Designing an antibody against a SPOR domain

The surface this antibody Fv covers, on a SPOR domain-containing protein from Geobacteraceae, combines leucine-rich helices, exposed strands and loops, with charged side chains scattered around them. Every binding outcome here is inferred from predicted structures; nothing is measured.

Target: MTACGDGDGSANLPGTQRQYEWVALEQLLLPTPLPENGKYAILVGEFAVVEGANNLHLQVTALGLLSSIIPVVDKDGQHSFFVSAGSFESLDEAREHRLPISRDLRINDPLSIILLPPEN

Starting design: VH: QVHLVQSGAEVKKPGASVKVSCKASGYTFTDYLMHWVRQAPGQRLEWMGWILFDYDNTRYSQKFQDRVTITRDTSASTAYMELSSLRSEDTAVYYCALRPDFFIHSPLAIWGQGTMVTVSS VL: DIVMTQSPDSLAVSLGERATINCKSSQNYQSYPFFRSYKAWYQQKPGQPPKLLFYWASTRYSGVPDRFSGSGSGTDFTLTISSLQAEDVAVYYCHQHSFSPWTFGGGTKVEIK

The two are predicted to dock like this:
Amino acid sequence: MTACGDGDGSANLPGTQRQYEWVALEQLLLPTPLPENGKYAILVGEFAVVEGANNLHLQVTALGLLSSIIPVVDKDGQHSFFVSAGSFESLDEAREHRLPISRDLRINDPLSIILLPPEN
Amino acid sequence: QVHLVQSGAEVKKPGASVKVSCKASGYTFTDYLMHWVRQAPGQRLEWMGWILFDYDNTRYSQKFQDRVTITRDTSASTAYMELSSLRSEDTAVYYCALRPDFFIHSPLAIWGQGTMVTVSS
Amino acid sequence: DIVMTQSPDSLAVSLGERATINCKSSQNYQSYPFFRSYKAWYQQKPGQPPKLLFYWASTRYSGVPDRFSGSGSGTDFTLTISSLQAEDVAVYYCHQHSFSPWTFGGGTKVEIK
């Protein structure tokens, strides 16, 4: 197999990075009040490097679901990348999709419902 | 604030079953993942399983899978842990516990007071 | 199962001195698709439920005094009390919640010398 040429270590590229618009972790967690016109989504993964997030993001889109990669920073300054599935108007709608999504992605742990960051 | 209040101490004979209750109060969301953890006298804590409070979705430790049943009554904000075929080594304090938020990998921060279950012949 | 091994089993430290508790997991796993080291520290006093001190190896829980610190990576992680106080006498447990079954260390009893 010769096709995997991208290098696993490229996620740590000081001095040449695109800027991410980092979201504070607290803004994504319930029971934070939903902003006007806010959406809920299912958190399906968290990665230290964007390459891991990209792989899962593609799997989610292959299932026919909306998906986002969200750059996140926690209160200790730790950066990570969340992968979301879906965009739901209500908690009840999100809850209806949680178990089917978990099953389709073969994730054994229960999946969190998060608030999507305000968007364009 | 979320508070967890458990049922009182139980004394059981070997072979019996025990059902411990855990009532959650002071919260407005029902999307909690309720865990059950036990501790035999002088020994380490031992995870038994969890239930997603709004759903009948459970996960059990393989050690207990044949003997434990975790259920809930959402209208009463109460979870239950039933352990059957009790043996003397099941003598322990049984705890319910919750995460402080809804992130699945957040730690257990909110604990019930514990329920002592004594199994003696 | 991931075995959590604490050392020492007990520790006697003079008031105001440093106490160091180590924990080693039997394997270095991250829970795909979640990468963090889901390891925590608990303090337990007699007759009380455990009290969370640190999670995700090094993140301080709300209300935990600054003298406590958590650190570590891979299979090794550490809880340190920089200046032991009388109220810190307790048993301390490490815990992993990366892989089911979630497991706890055997505990470290901290006493005043």

H: and L: mark the antibody's heavy and light chains, each numbered sequentially; unprefixed residues are the target's. Each trial mutates the incumbent, the best design so far.

Trial 1. Problem: H:Phe103 packs against Leu29, Leu43 and Ser112, and L:Pro33 against Gly45 and Ile107. What do H:F103L and L:P33Y do? Solution: They are expected to help, and become the incumbent. The leucine meets Leu25 and Phe82, while the tyrosine reaches Leu56 and Ile107 and keeps a backbone bond to Glu46. Either may improve the hydrophobic fit.

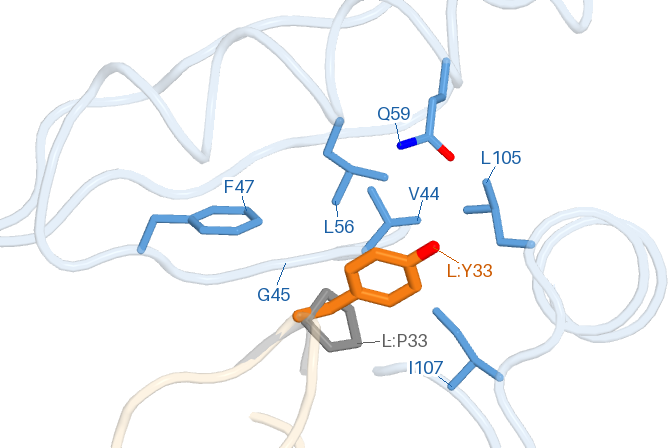
L:P33Y near Phe47, Leu56 and Ile107, with the old side chain gray, the new orange and target residues blue. Here and below, any dashes link polar atoms that lie close in one sampled model; only those that persist from model to model count as bonds in the text.

Trial 2. Problem: L:Tyr38 grazes Glu46. What happens with L:Y38F? Solution: Predicted binding hardly changes, and the incumbent stays. Phenylalanine makes no steady contact, suggesting the hydroxyl contributes little here.

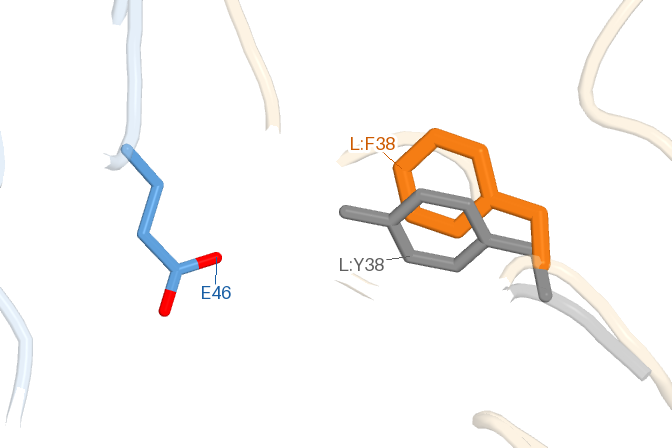
L:Y38F beside Glu46.

Trial 3. Problem: H:Pro100 has no steady contact, and H:Phe102 brushes Leu25 and Leu29. How do H:P100N and H:F102R fare? Solution: The pair is expected to help and is kept. In a shifted pose, the arginine packs against Leu30 and Leu34 and hydrogen-bonds to Thr32 and the backbones of Leu30 and Pro31. H:Asp101 gains a salt bridge to Arg98. These contacts may explain the gain, though replacing proline could also free the loop.

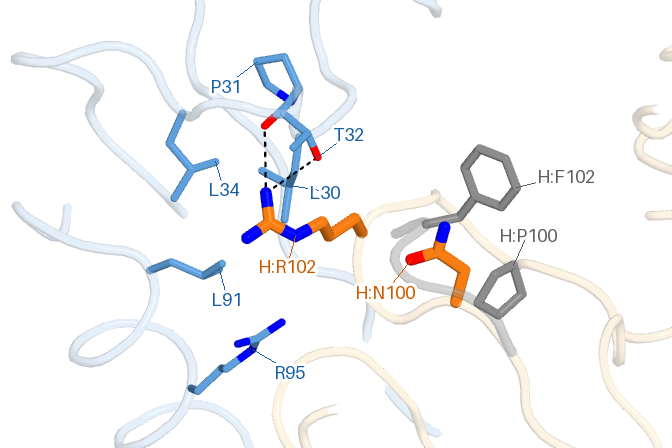
H:F102R and H:P100N near Leu30, Pro31 and Thr32, with the old binder laid onto the new pose.

Trial 4. Problem: H:Arg102 holds the Leu30 loop, L:Tyr33 touches Ile107, L:Phe35 lies along Glu46 to Ala48, and L:Tyr29 has no steady partner. What of H:R102I, L:Y29E, L:Y33N and L:F35W? Solution: This set is expected to hurt. The pose shifts, isoleucine settles against Leu29 and asparagine loses Ile107, while tryptophan preserves the old packing. Losing the loop's hydrogen bonds is one plausible cost.

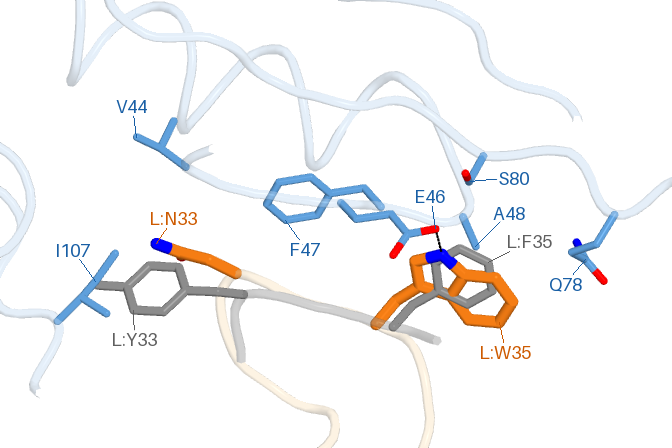
L:F35W and L:Y33N near Glu46, Phe47 and Ile107.

Trial 5. Problem: H:Ile104 contacts Leu29, Phe82, Ser112 and Ile114, and L:Phe34 covers Leu43 to Gly45. What follows from H:I104T and L:F34Y? Solution: They are expected to hurt badly. No reliable pose emerges. Both put hydroxyls at largely hydrophobic sites, which may be costly, but their effects cannot be separated.

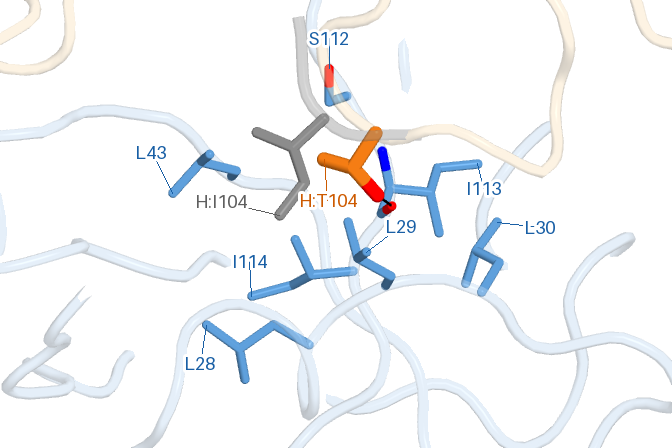
H:I104T near Leu29, Leu43 and Ile114.

Trial 6. Problem: With H:Ile104 among those same neighbors, what does H:I104F do alone? Solution: It is expected to make little difference and is not kept. The ring adds Leu25, Leu28 and Leu43, but H:Arg102 loses Leu34 and L:Phe34 loses Val44, perhaps offsetting the gain.

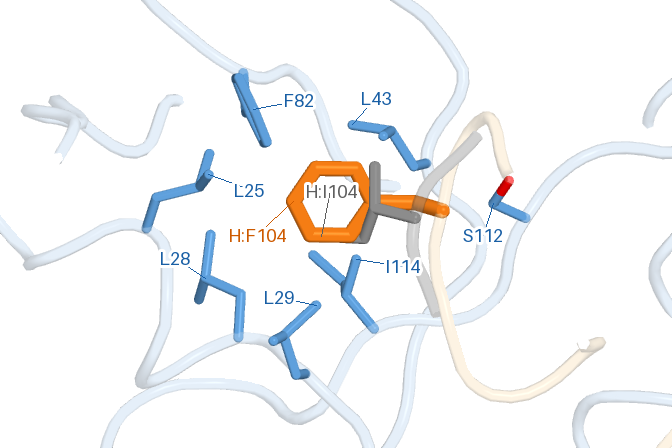
H:I104F among Leu25, Leu28, Leu43 and Phe82.

Trial 7. Problem: H:Arg99 rests on Pro110, H:Arg102 on Leu30, H:Ile104 on Leu29 and L:Phe34 on Leu43. How do H:R99Q, H:R102F, H:I104F and L:F34N combine? Solution: Together they are expected to hurt. The pose shifts, H:Phe102 leaves the loop for Leu91, and asparagine merely grazes Gln78. Since H:I104F is neutral alone, suspicion falls on the others.

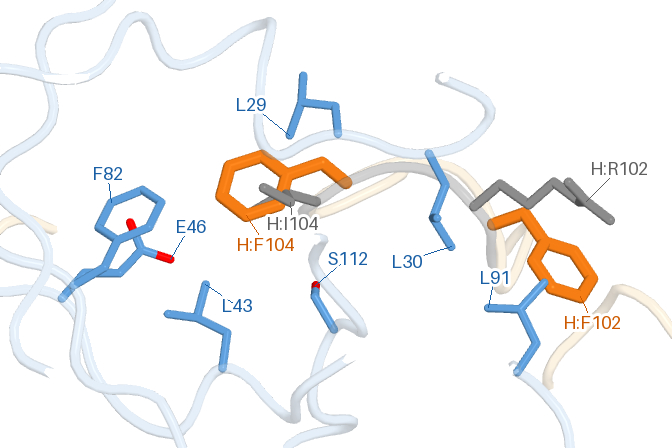
H:I104F and H:R102F near Leu29, Leu30, Phe82 and Leu91.

Trial 8. Problem: H:Arg99 packs against Pro110, H:Leu33 skims Arg98 and Pro110, L:Phe99 skims Asp109, and L:Tyr29 lacks steady contact. What about H:L33S, H:R99N, L:Y29F and L:F99L? Solution: These mutations are expected to hurt. Only the serine still brushes the target, and the H:Asp101 bridge to Arg98 disappears. Smaller side chains may leave the heavy-chain loops less supported.

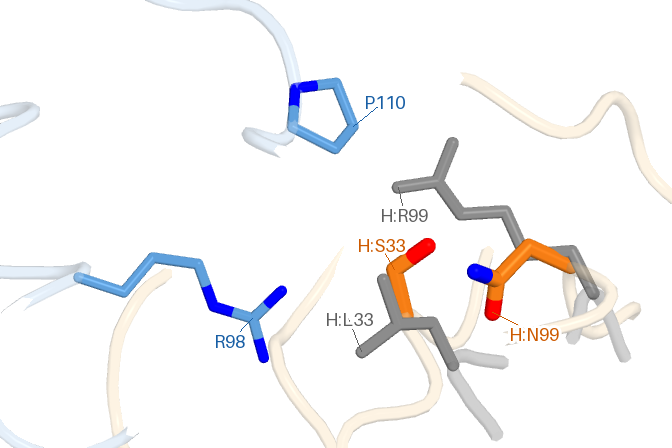
H:L33S and H:R99N near Arg98 and Pro110.

Trial 9. Problem: H:Arg102 and H:Ile104 engage the stretch around Leu29 and Leu30, L:Arg36 bridges Glu46 and Asp74, and L:Ser58 grazes Lys75 and Asp76. What do H:R102S, H:I104A, L:R36K and L:S58Y bring? Solution: The combination is expected to hurt. In a shifted pose, serine and alanine surrender most of the hydrophobic packing, lysine bridges only Glu46, and tyrosine finds no partner. Lost reach is a likely cause.

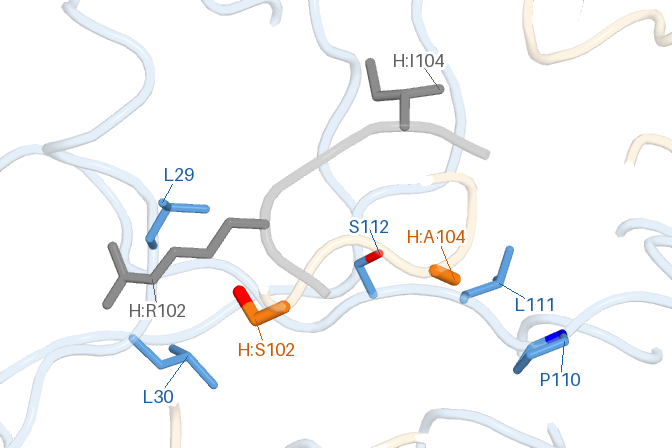
H:I104A and H:R102S near Leu29, Leu30 and Ser112, with the old binder laid onto the new pose.

Trial 10. Problem: H:Thr30 and H:Asp31 both bond to Arg95, H:Arg102 holds the Leu30 loop, and L:Phe34 covers Leu43 to Gly45. What comes of H:T30D, H:D31G, H:R102M and L:F34Y? Solution: They are expected to hurt severely. The prediction settles on no dependable pose. L:F34Y also appears in trial 5, making its hydroxyl a suspect, though it is never tested alone.

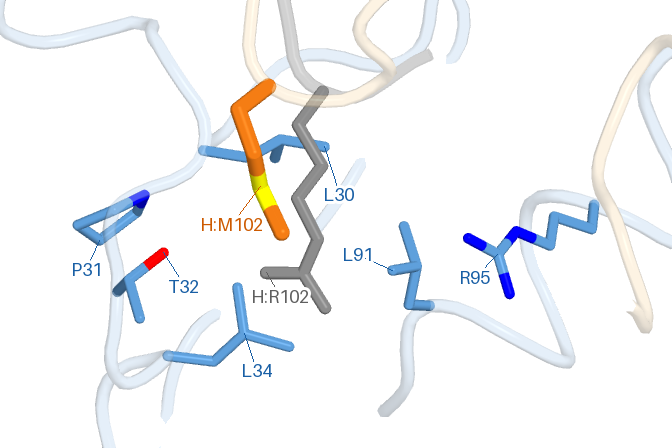
H:R102M near Leu30, Thr32 and Leu34.

Trial 11. Problem: L:Phe35 spans Glu46 to Ala48, Gln78 and Ser80, while L:Ser58 brushes Lys75 and Asp76. How do L:F35Y and L:S58Y perform? Solution: They are expected neither to help nor to hurt, so the incumbent stands. L:Tyr35 loses Gln78 and Ser80 but keeps the other packing and the Glu46 backbone bond, which may suffice. L:Tyr58 makes no steady contact.

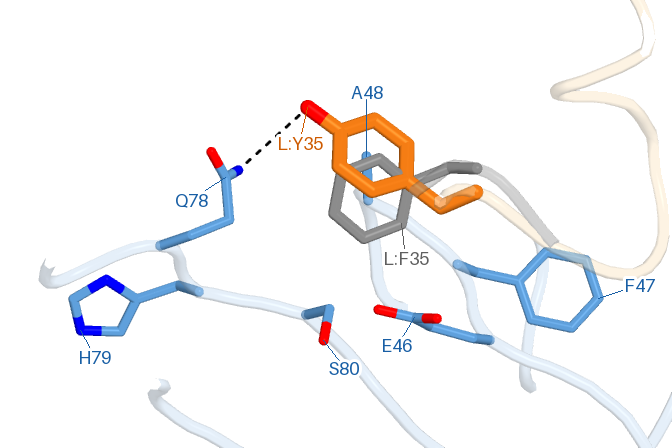
L:F35Y beside Glu46, Phe47 and Ala48.

Trial 12. Problem: H:Leu103 grazes Leu29 and Ser112, H:His105 bonds to Ser112 through its backbone, L:Tyr33 contacts Glu46, Leu105 and Ile107, and L:Thr59 brushes Lys75. What do H:L103I, H:H105L, L:Y33G and L:T59Y yield? Solution: The four are expected to help and form the new incumbent. Heavy-chain contacts at the mutated positions persist, and glycine gives up most of the old tyrosine's. L:Tyr59 packs against and hydrogen-bonds to Glu26 and Lys75, possibly outweighing that loss.

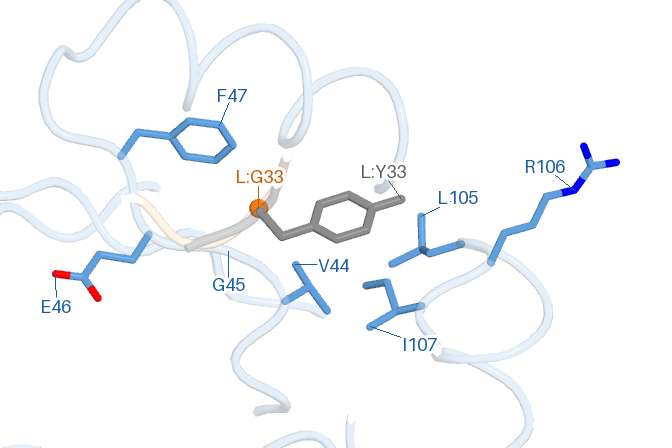
L:Y33G near Glu46, Phe47 and Ile107.

Trial 13. Problem: H:Arg59 bonds to the Asn108 backbone, and H:Arg102 to the Leu30 loop. What is the effect of H:R59Y and H:R102I? Solution: This pair is expected to hurt greatly. Tyrosine only packs against Asn108, isoleucine just skims Leu29, and the H:Asp101 bridge to Arg98 goes. Removing hydrogen bonds at two separate sites probably loosens the heavy chain.

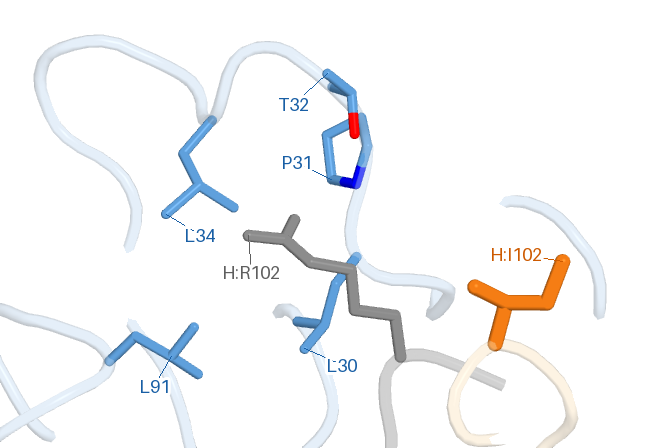
H:R102I near Leu30, Pro31 and Thr32.

Trial 14. Problem: H:Ile104 now touches Leu28, Leu29, Ser112 and Ile114. What does H:I104F do in this incumbent? Solution: Here it is expected to help, and it is carried forward. The ring fills a pocket of Leu25, Leu28, Leu29, Leu43, Phe82 and Ile114. These are the same contacts as in trial 6, so the mutations from trial 12 apparently let the larger side chain pay off.

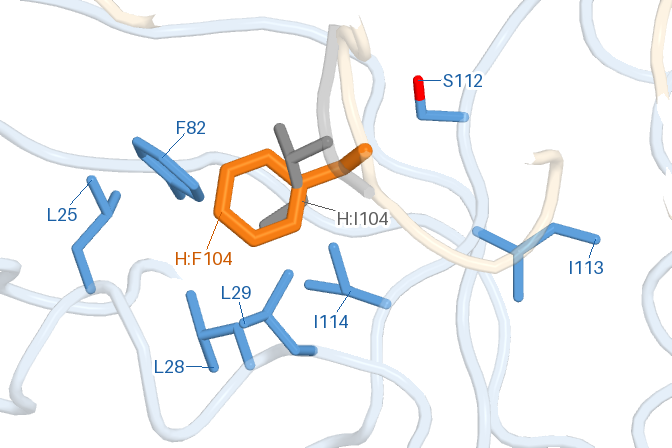
H:I104F among Leu25, Leu28, Phe82 and Ile114.

Trial 15. Problem: H:Leu52 grazes Arg98 and Leu99, H:Arg102 holds the Leu30 loop close to positively charged Arg95, L:Gly33 skims Glu46 and Phe47, and L:Ser100 bonds to Asp109. What about H:L52Y, H:R102Y, L:G33Y and L:S100L? Solution: The set is expected to help and takes over as incumbent. H:Tyr102 keeps the Leu30 backbone bond and packs against Leu30, Pro31, Leu34 and Leu91. H:Tyr52 meets Leu99, L:Tyr33 regains Ile107, and L:Leu100 loses contact. Added packing and less charge repulsion may both contribute.

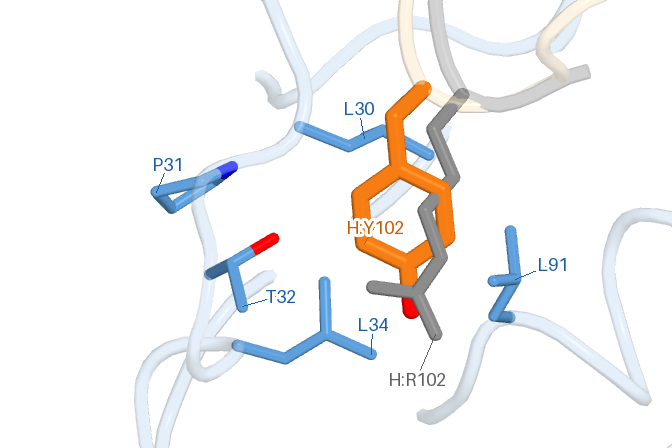
H:R102Y near Leu30, Pro31, Leu34 and Leu91.

Trial 16. Problem: H:Asp101 bridges Arg95 and Arg98, H:Tyr102 holds Leu30, L:Phe34 covers Leu43 to Gly45, and L:Tyr59 touches Leu25, Glu26 and Lys75. How do H:D101Q, H:Y102F, L:F34G and L:Y59T fare? Solution: They are expected to hurt substantially. The pose shifts, glutamine trades both salt bridges for hydrogen bonds, phenylalanine loses the Leu30 backbone bond, and glycine and threonine leave their sites nearly bare. The losses probably compound.

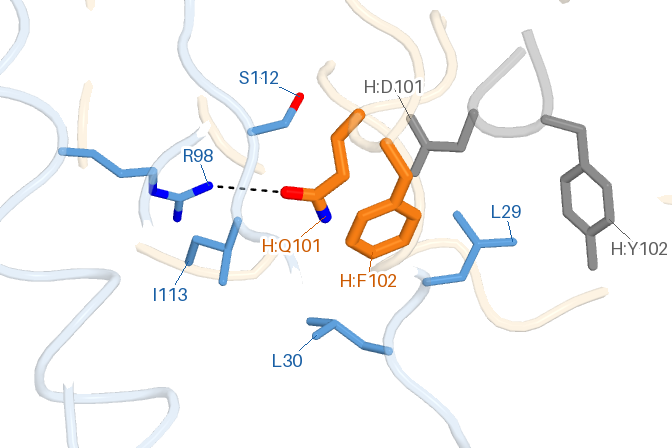
H:Y102F and H:D101Q near Leu30, Arg98 and Ser112, with the old binder laid onto the new pose.

The best design comes from trial 15 and is predicted to bind far better than the start, with a confidently modelled interface.

Final design: VH: QVHLVQSGAEVKKPGASVKVSCKASGYTFTDYLMHWVRQAPGQRLEWMGWIYFDYDNTRYSQKFQDRVTITRDTSASTAYMELSSLRSEDTAVYYCALRNDYIFLSPLAIWGQGTMVTVSS VL: DIVMTQSPDSLAVSLGERATINCKSSQNYQSYYFFRSYKAWYQQKPGQPPKLLFYWASYRYSGVPDRFSGSGSGTDFTLTISSLQAEDVAVYYCHQHSFLPWTFGGGTKVEIK

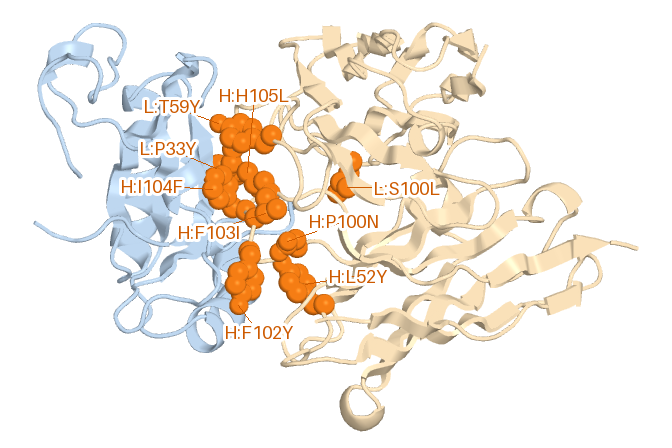
The final complex, target pale blue and binder pale orange, with side chains that differ from the start as orange spheres.

What does this target want? On the heavy chain, the predictions favor a large hydrophobic side chain at H:104, ideally phenylalanine given suitable neighbors, for the pocket around Leu29 and Phe82. At H:102 they favor tyrosine or arginine, both of which keep a backbone bond to Leu30. H:Asp101 complements Arg95 and Arg98, and H:Arg59 hydrogen-bonds to Asn108.

On the light chain, they favor L:Phe34 over Leu43 to Gly45, an aromatic at L:35, L:Arg36 facing Glu46 and Asp74, and L:Tyr59 reaching Lys75. Tyrosine suits L:33 but appears dispensable.

The predictions discourage small or polar residues at H:104, isoleucine or serine at H:102, and replacing L:Phe34, even with tyrosine. These warnings come from combined mutations, so the blame on any single one remains an inference.